# Substitutions in a nanobody interface against a Desulfitobacteriaceae cytotoxin

Target, a cytotoxin from Desulfitobacteriaceae: MTLKIYNRSKRFDRNFKKLPQGIKDAFYNQFKKFHTSHPTMHPSLRVKGVQGKKGIYEMTVTMDVRATFEYIEDGVLFRNIGSHDETIKNA

Starting binder, a nanobody numbered sequentially along its chain: EVQLVESGGGLVQAGGSLRLFCAASGFTISNLPMAWLRQAPGKRREWVALIFSDGSTLYADSVKDRFTISRDNAKNTVSLQMNSLKPEDTAIYFCARFDALRFDLWGQGTQVTVSS

Computed backbone of the complex, before any changes:
């Protein structure tokens, strides 16, 4: 099934804007894999559920950077992005 | 004074081709994804094609294999080659900047009308 809708929370938008350009580029590279490989999900994304938060998932952007998301009708809402610990804490 | 200006729209017969152009001023597109969107009468604006800074692309299913987005970072332009046009492709086409999964800057749009 092709995902048609990609939304972002205000938290995601705020945190993304603060990222260095290299990390923004890394996110877009992972986003392309996210879109093209769904629902199988490319192994480099390392998609897994966030412990204690039903329906919330994390994916890898870089070694130190994660993004979180949830499924919505026909798409995905990106919830947070940033350092591993902060992003998971505020998933 | 950042802006995007679209051009190249017009009237074309079904099965025909048309090439749209977009010029960016006030900012450099080189590090940003860029996009084409369209809005048909009475419908919501929908994305059509994305092109990333490395030249890789994504397309909406409705235009895949018929439309080709390209960028020229040296000229600060984006273009959309539209082949095998259908009446359903009739819309105002917008060039857009894609940032944080949001289209945050739009051009004025250029009308494409495909007659059957």
């Amino acid at each position: 099934m092709t995902l048609k809708i990609y939304n972002r929370s205000k938290r995601f938008d705020r945190n993304f804007k603060k990222l260095p350009q290299g990390i923004k580029d890394a996110f877009y590279n992972q986003f392309k894999k996210f879109h093209t490989s769904h629902p199988t999900m490319h192994p480099s994304l390392r998609v897994k559920g966030v412990q204690g938060k039903k329906g919330i998932y994390e994916m890898t952007v870089t070694m130190d950077v994660r993004a979180t998301f949830e499924y919505i009708e026909d798409g995905v809402l990106f919830r947070n992005i940033g350092s591993h610990d902060e992003t998971i804490k505020n998933a | 004074e950042v802006q995007l200006v679209e051009s190249g729209g017009g009237l074309v017969q079904a099965g025909g081709s048309l090439r749209l152009f977009c010029a960016a001023s006030g900012f450099t597109i080189s590090n940003l994804p860029m996009a084409w969107l369209r809005q048909a009468p009475g419908k919501r604006r929908e994305w059509v094609a994305l092109i990333f800074s490395d030249g890789s692309t994504l397309y909406a299913d409705s235009v895949k294999d018929r439309f080709t987005i390209s960028r020229d970072n040296a000229k600060n332009t984006v273009s959309l080659q539209m082949n095998s046009l259908k009446p359903e492709d009739t819309a105002i086409y917008f060039c857009a900047r894609f940032d944080a999964l949001r289209f945050d800057l739009w051009g004025q749009g250029t009308q494409v009308t495909v007659s059957s």

Structures and effects on binding alike are computed here, not measured; each verdict reflects how a structure prediction model judged the interface.

1. The first candidate combines Asp99Glu and Leu101Val, both in CDR3 of the binder. The pair is predicted to be beneficial, and the candidate becomes the best design so far. Leu101 sits against target Phe12, Phe27, Phe31 and Phe78; Val101 keeps all four and adds target Tyr6. Residue 99 makes only marginal contact before and after, though Glu99 also comes near target Arg8 and Lys24. A compact hydrophobic side chain plausibly suits this largely aromatic pocket, but the two substitutions are not separated here.

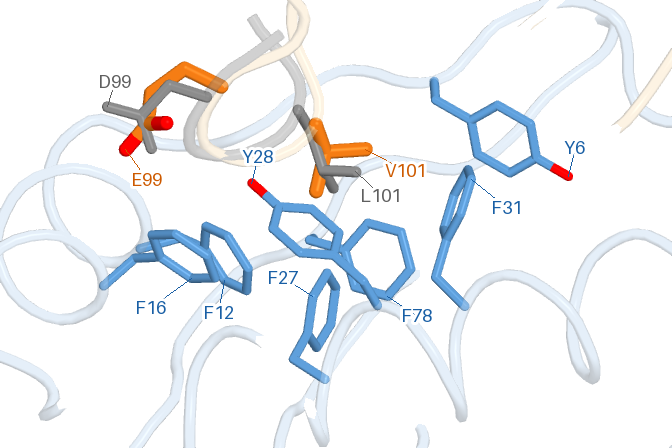
Close-up of Leu101Val and Asp99Glu, with the old side chains in gray, the new ones in orange and target Tyr6, Phe12, Phe16, Phe27, Tyr28, Phe31 and Phe78 in blue. Only one of the repeated predictions is pictured each time, with dashes for its possible hydrogen bonds; the text follows the consensus of the predictions, so the two can differ.

2. The next candidate carries Val101Asn in CDR3. It is strongly disfavored by the calculation, so Val101 is retained. In the best design so far, Val101 lies among target Tyr6, Phe12, Phe27, Phe31 and Phe78. With Asn101, the model no longer places the binder with confidence, so no new contacts can be read. The likely reason is polarity: an amide gains little from a hydrophobic pocket.

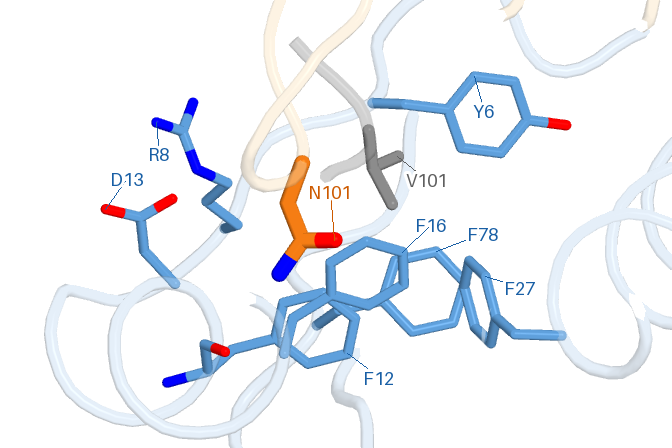
Close-up of Val101Asn, laid onto the earlier design's pose, with target Tyr6, Arg8, Phe12, Asp13, Phe16, Phe27 and Phe78.

3. Two neighboring CDR3 substitutions, Val101Trp and Arg102Ser, are made together. Computed binding goes down sharply, and neither is carried forward. Trp101 still meets target Tyr6 and Phe31, and its backbone hydrogen-bonds to target Arg8, but contact with target Phe12, Phe27 and Phe78 is lost. Ser102 has no lasting target contact, whereas Arg102 lies along target Arg8 despite their like charges. Elsewhere, Asn31 loses its backbone hydrogen bond to target Gln21, and Phe52 and Phe98 both lose target Phe31. Trp may be too large for the space Val101 fills, although the share due to Arg102Ser cannot be told.

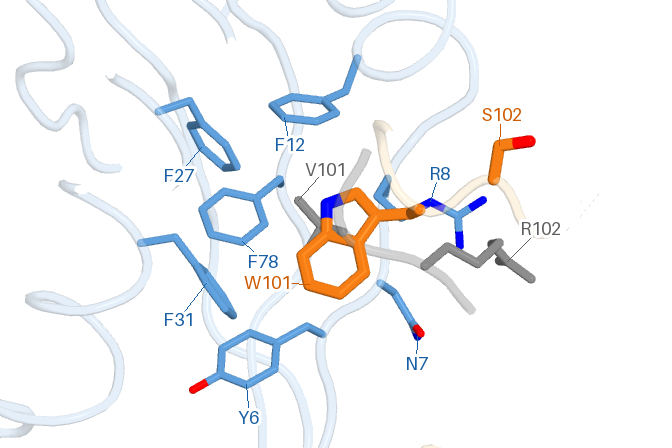
Close-up of Val101Trp and Arg102Ser, with target Tyr6, Asn7, Arg8, Phe12, Phe27, Phe31 and Phe78.

4. Ala100Phe enlarges a small CDR3 side chain. The modelled interface deteriorates greatly, and Ala100 stays. Ala100 rests against target Arg8 and Phe16, while its backbone hydrogen-bonds to target Arg8 and Tyr28. Phe100 keeps the contact with Phe16 and the backbone bond to Tyr28 but loses both interactions with Arg8. The added bulk is probably poorly accommodated at this close approach.

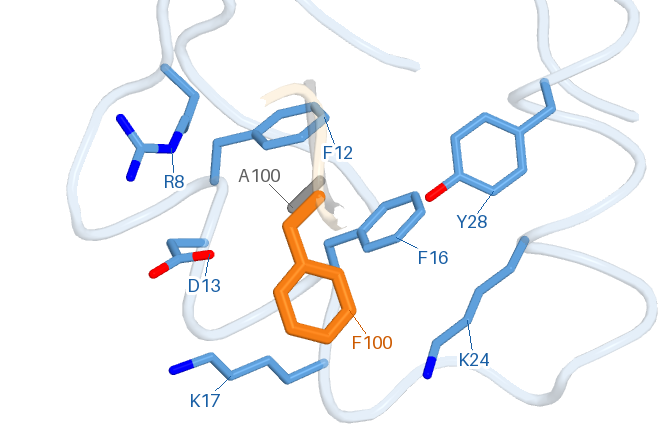
Close-up of Ala100Phe, with target Arg8, Phe12, Asp13, Phe16, Lys17, Lys24 and Tyr28.

5. Phe98Ile replaces an aromatic CDR3 side chain with an aliphatic one. The substitution is predicted to be deleterious, and the best design so far is unchanged. Phe98 packs against target Tyr28 and Phe31; Ile98 has only marginal contact with Tyr28. Nearby, Val101 gains target Asn7 but loses target Phe12. The smaller, non-aromatic side chain seems to cover less of the target's aromatic surface.

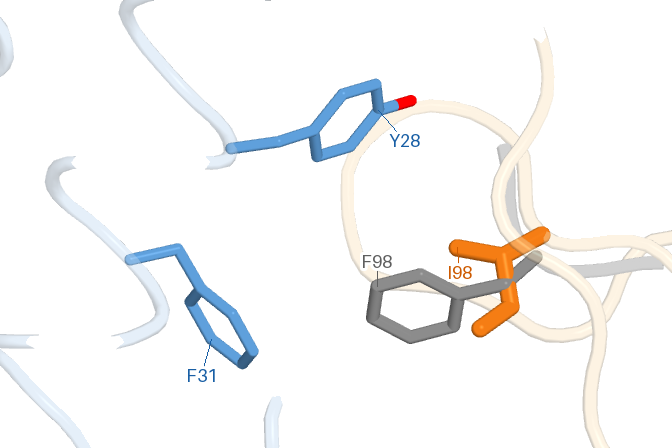
Close-up of Phe98Ile, with target Tyr28 and Phe31.

6. Ser56Asp introduces an acidic residue in CDR2. It is predicted to be about neutral and is not adopted. Ser56 hydrogen-bonds to target Lys32; Asp56 forms a salt bridge with that same lysine and lies against it. The opposite charges are well matched, but binder Asp54 already pairs with Lys32, so a second acid may add little.

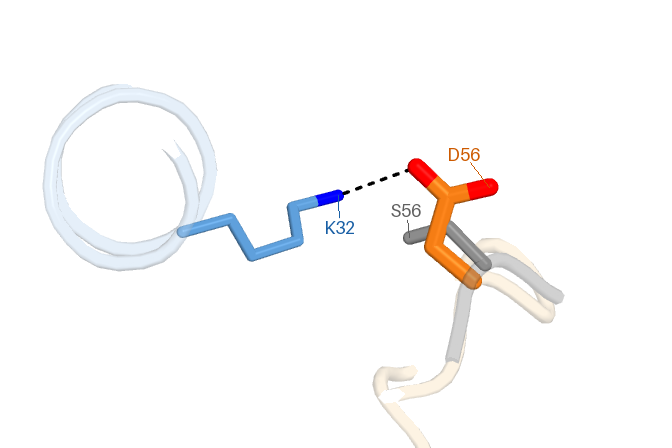
Close-up of Ser56Asp, with target Lys32.

7. In CDR1, Pro33Asn exchanges a rigid, nonpolar residue for a polar one. The calculation favors it, and Asn33 enters the best design so far. The local contacts do not show why: Pro33 packs against target Tyr28, while Asn33 only grazes it, and Asn31 loses its backbone hydrogen bond to target Gln21. The gains lie elsewhere. Trp47 now meets target Tyr6, the backbone of Tyr59 hydrogen-bonds to target His35, and Val101 reaches target Asn7. The benefit may therefore come from a small resettling of the binder rather than from Asn33 itself.

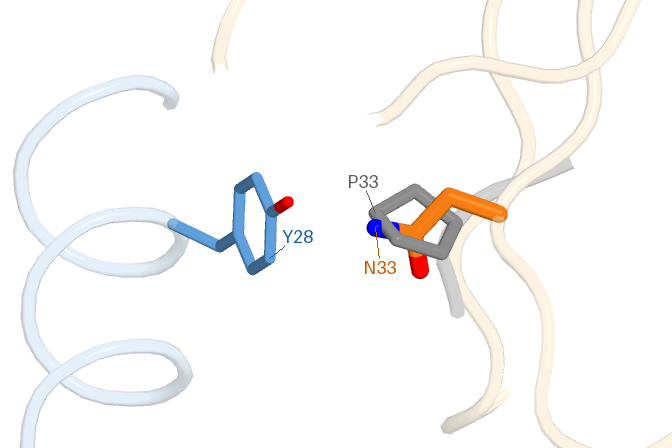
Close-up of Pro33Asn, with target Tyr28.

8. This candidate joins Asp54Leu in CDR2 with Phe103Ile in CDR3. The pair is expected to hurt binding, and both original residues remain. Asp54 forms a salt bridge with target Lys32; Leu54 instead lies against target Lys54 and Gly55, in a different overall pose. Phe103 has only slight contact with target Tyr6, and Ile103 has no steady contact. Loss of the charge pairing at position 54 is a plausible cause, but the changed pose and the second substitution prevent a firm assignment.

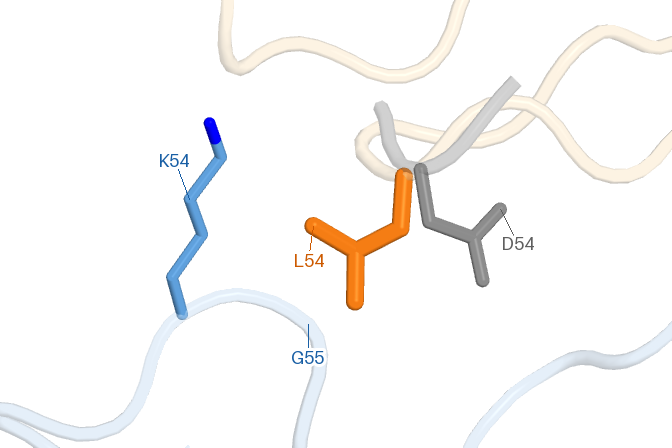
Close-up of Asp54Leu, with the old binder laid onto the new pose and target Lys54 and Gly55 shown.

9. Ser56Tyr places a large aromatic side chain in CDR2. Computed binding falls heavily, leaving Ser56 in place. The hydrogen bond from Ser56 to target Lys32 gives way to packing of Tyr56 against the same residue. Leu58 loses its own contact with Lys32, and Val101 loses target Asn7. The larger ring may crowd its neighbors at this position.

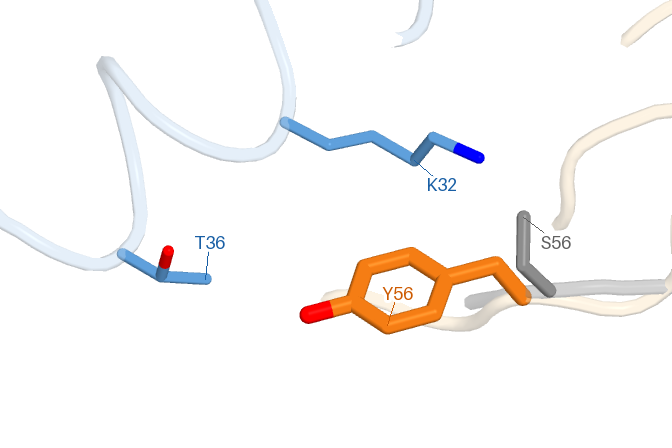
Close-up of Ser56Tyr, with target Lys32 and Thr36.

10. Leu58Ser swaps a hydrophobic CDR2 residue for a small polar one. The modelled interface deteriorates severely, and Leu58 is kept. Leu58 packs against target Phe31, Lys32 and His35, whereas the Ser58 variant has no reliably predicted placement. Serine is likely too small and too polar to replace that hydrophobic contact.

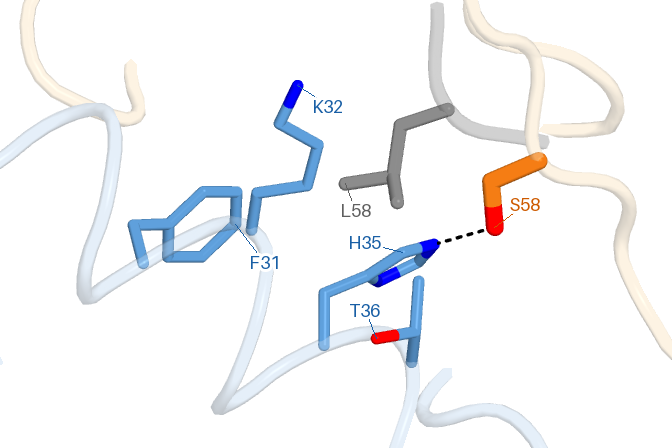
Close-up of Leu58Ser, with target Phe31, Lys32, His35 and Thr36.

11. Asn31Gly in CDR1 is paired with Val101Leu in CDR3. The combination is predicted to be roughly neutral, so the best design so far stands. Neither Asn31 nor Gly31 has a steady target contact. Leu101 keeps target Phe27 and Phe78, gains Phe31 and a backbone hydrogen bond to Arg8, and gives up Tyr6, Asn7 and Phe12. Asn33 gains a hydrogen bond to target Tyr28, and Glu99 gains a salt bridge with target Lys24 and packing against Phe16. Against this, Asp54 loses its salt bridge with target Lys32, and Phe98 loses both Tyr28 and Phe31. These gains and losses may offset one another.

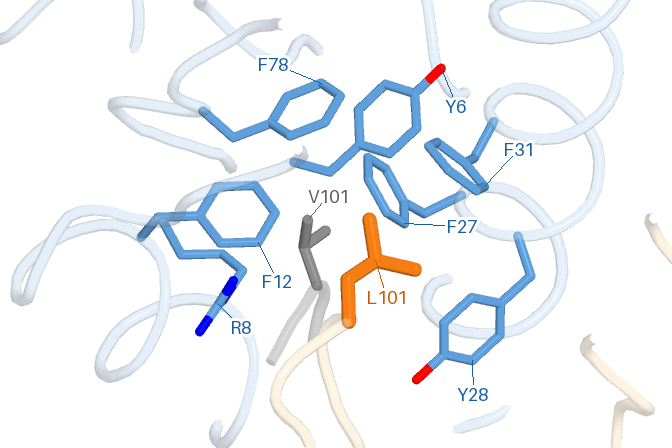
Close-up of Val101Leu, with target Tyr6, Arg8, Phe12, Phe27, Tyr28, Phe31 and Phe78.

12. Glu99Ser removes an acidic side chain from CDR3. It is strongly disfavored by the calculation, and Glu99 remains. Glu99 hydrogen-bonds to target Tyr28, but Ser99 makes only slight contact there. Asp61 gains a hydrogen bond to target Thr2 and Val101 gains Phe31, yet Val101 loses Tyr6 and Asn7. The shorter, uncharged side chain probably cannot do the work of Glu99.

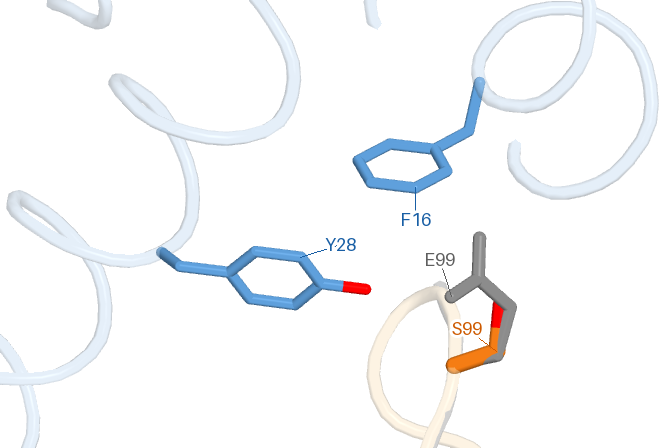
Close-up of Glu99Ser, with target Phe16 and Tyr28.

13. Phe98Tyr keeps the aromatic ring in CDR3 and adds a hydroxyl group. The predicted effect is strongly deleterious, and Phe98 is retained. Both side chains pack against target Tyr28 and Phe31; the only listed loss is Val101's contact with target Asn7. The added polarity may be unwelcome, but the contacts do not explain so large a drop.

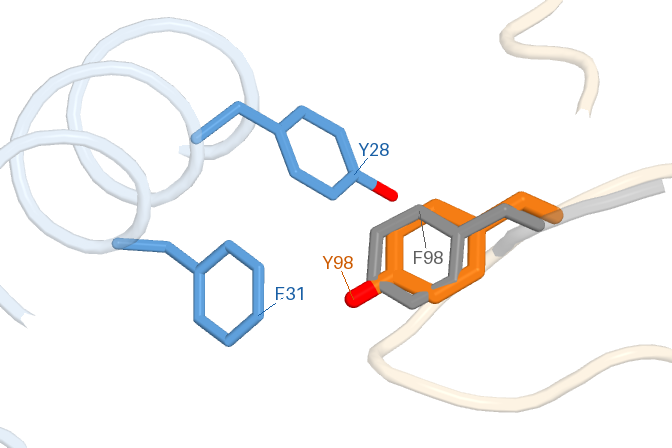
Close-up of Phe98Tyr, with target Tyr28 and Phe31.

14. Glu99Asp retains the negative charge of this CDR3 residue on a shorter side chain. Even so, it is expected to hurt binding greatly, and Glu99 stays. Either acid hydrogen-bonds to target Tyr28. Val101, however, gains target Arg8 and Phe31 while losing Asn7 and Phe12. Side-chain length thus appears to matter as well as charge, though the preserved hydrogen bond leaves the size of the effect unexplained.

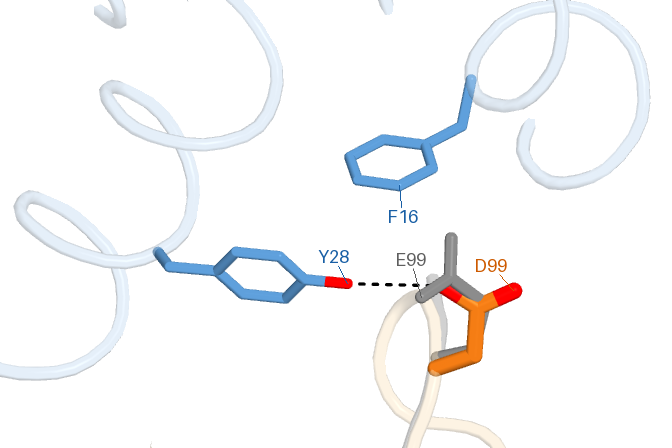
Close-up of Glu99Asp, with target Phe16 and Tyr28.

15. Leu58Ile alters the shape of a CDR2 side chain while keeping it hydrophobic. The modelled interface improves, and Ile58 joins the best design so far. Both residues pack against target Phe31, Lys32 and His35. The listed gain is at Trp47, whose side chain now hydrogen-bonds to the backbone of target Leu3. Ile58's branched shape may fit slightly differently, but the direct contacts alone do not account for the improvement.

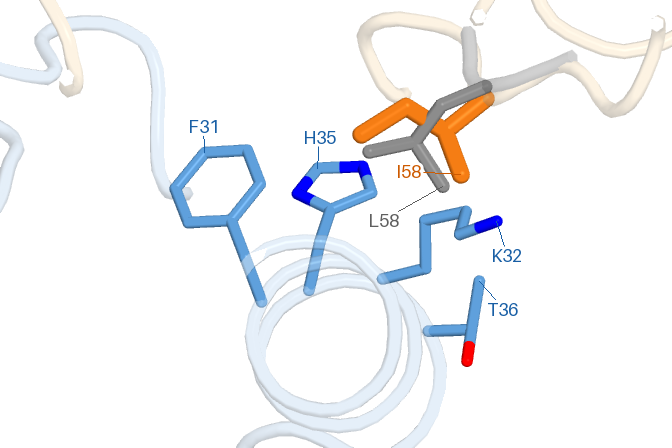
Close-up of Leu58Ile, with target Phe31, Lys32, His35 and Thr36.

16. Ser56Ala in CDR2 and Glu99Ala in CDR3 are tested together. Computed binding drops steeply, and neither substitution is accepted. Ser56 hydrogen-bonds to target Lys32, while Glu99 in this design has only marginal contact with target Phe16 and Tyr28. With both alanines, the model gives no dependable placement. Losing two polar side chains may contribute, but their separate effects remain unknown.

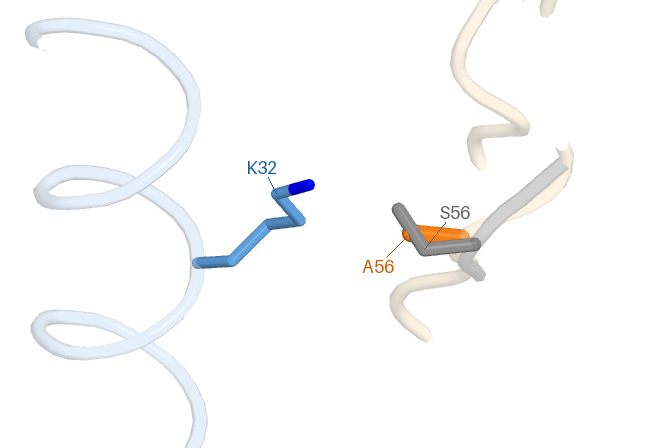
Close-up of Ser56Ala, laid onto the earlier design's pose, with target Lys32.

The overall best design carries Pro33Asn, Leu58Ile, Asp99Glu and Leu101Val, and its computed binding is far better than that of the starting design: EVQLVESGGGLVQAGGSLRLFCAASGFTISNLNMAWLRQAPGKRREWVALIFSDGSTIYADSVKDRFTISRDNAKNTVSLQMNSLKPEDTAIYFCARFEAVRFDLWGQGTQVTVSS

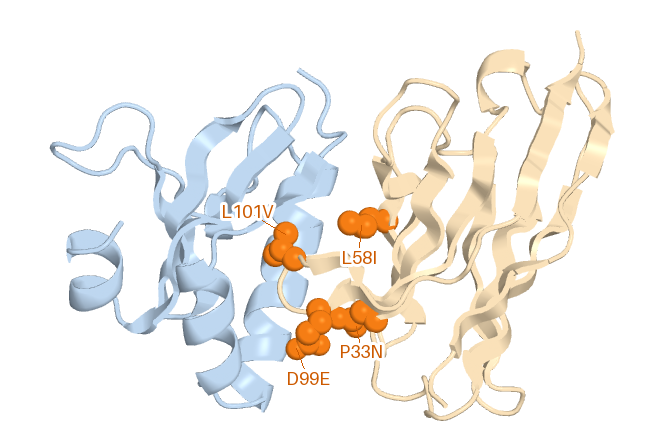
The whole final complex, with the target in pale blue, the binder in pale orange and the side chains that differ from the start as orange spheres.

Overall, the predictions favor a binder that fills the target's hydrophobic pocket and pairs with the charges around it. At position 101, a compact hydrophobic residue suits target Tyr6, Phe12, Phe27 and Phe78: valine serves well, leucine is tolerated alongside Asn31Gly, and asparagine is to be avoided. Tryptophan also looks poor, though it was tested only with Arg102Ser. Position 98 favors phenylalanine against target Tyr28 and Phe31, over both isoleucine and tyrosine. Position 100 favors small alanine over phenylalanine.

In CDR2, position 58 needs a hydrophobic side chain, with isoleucine preferred to leucine and serine strongly disfavored. Near target Lys32, the predictions support Asp54 and either serine or aspartate at position 56, but not tyrosine there. Glutamate is favored at position 99 over aspartate or serine, even though its direct contacts vary between models. Asparagine is preferred to proline at position 33, for reasons its own contacts leave open. Arg102 forms a salt bridge with target Asp13 in the final model and seems worth keeping, but its importance was never isolated.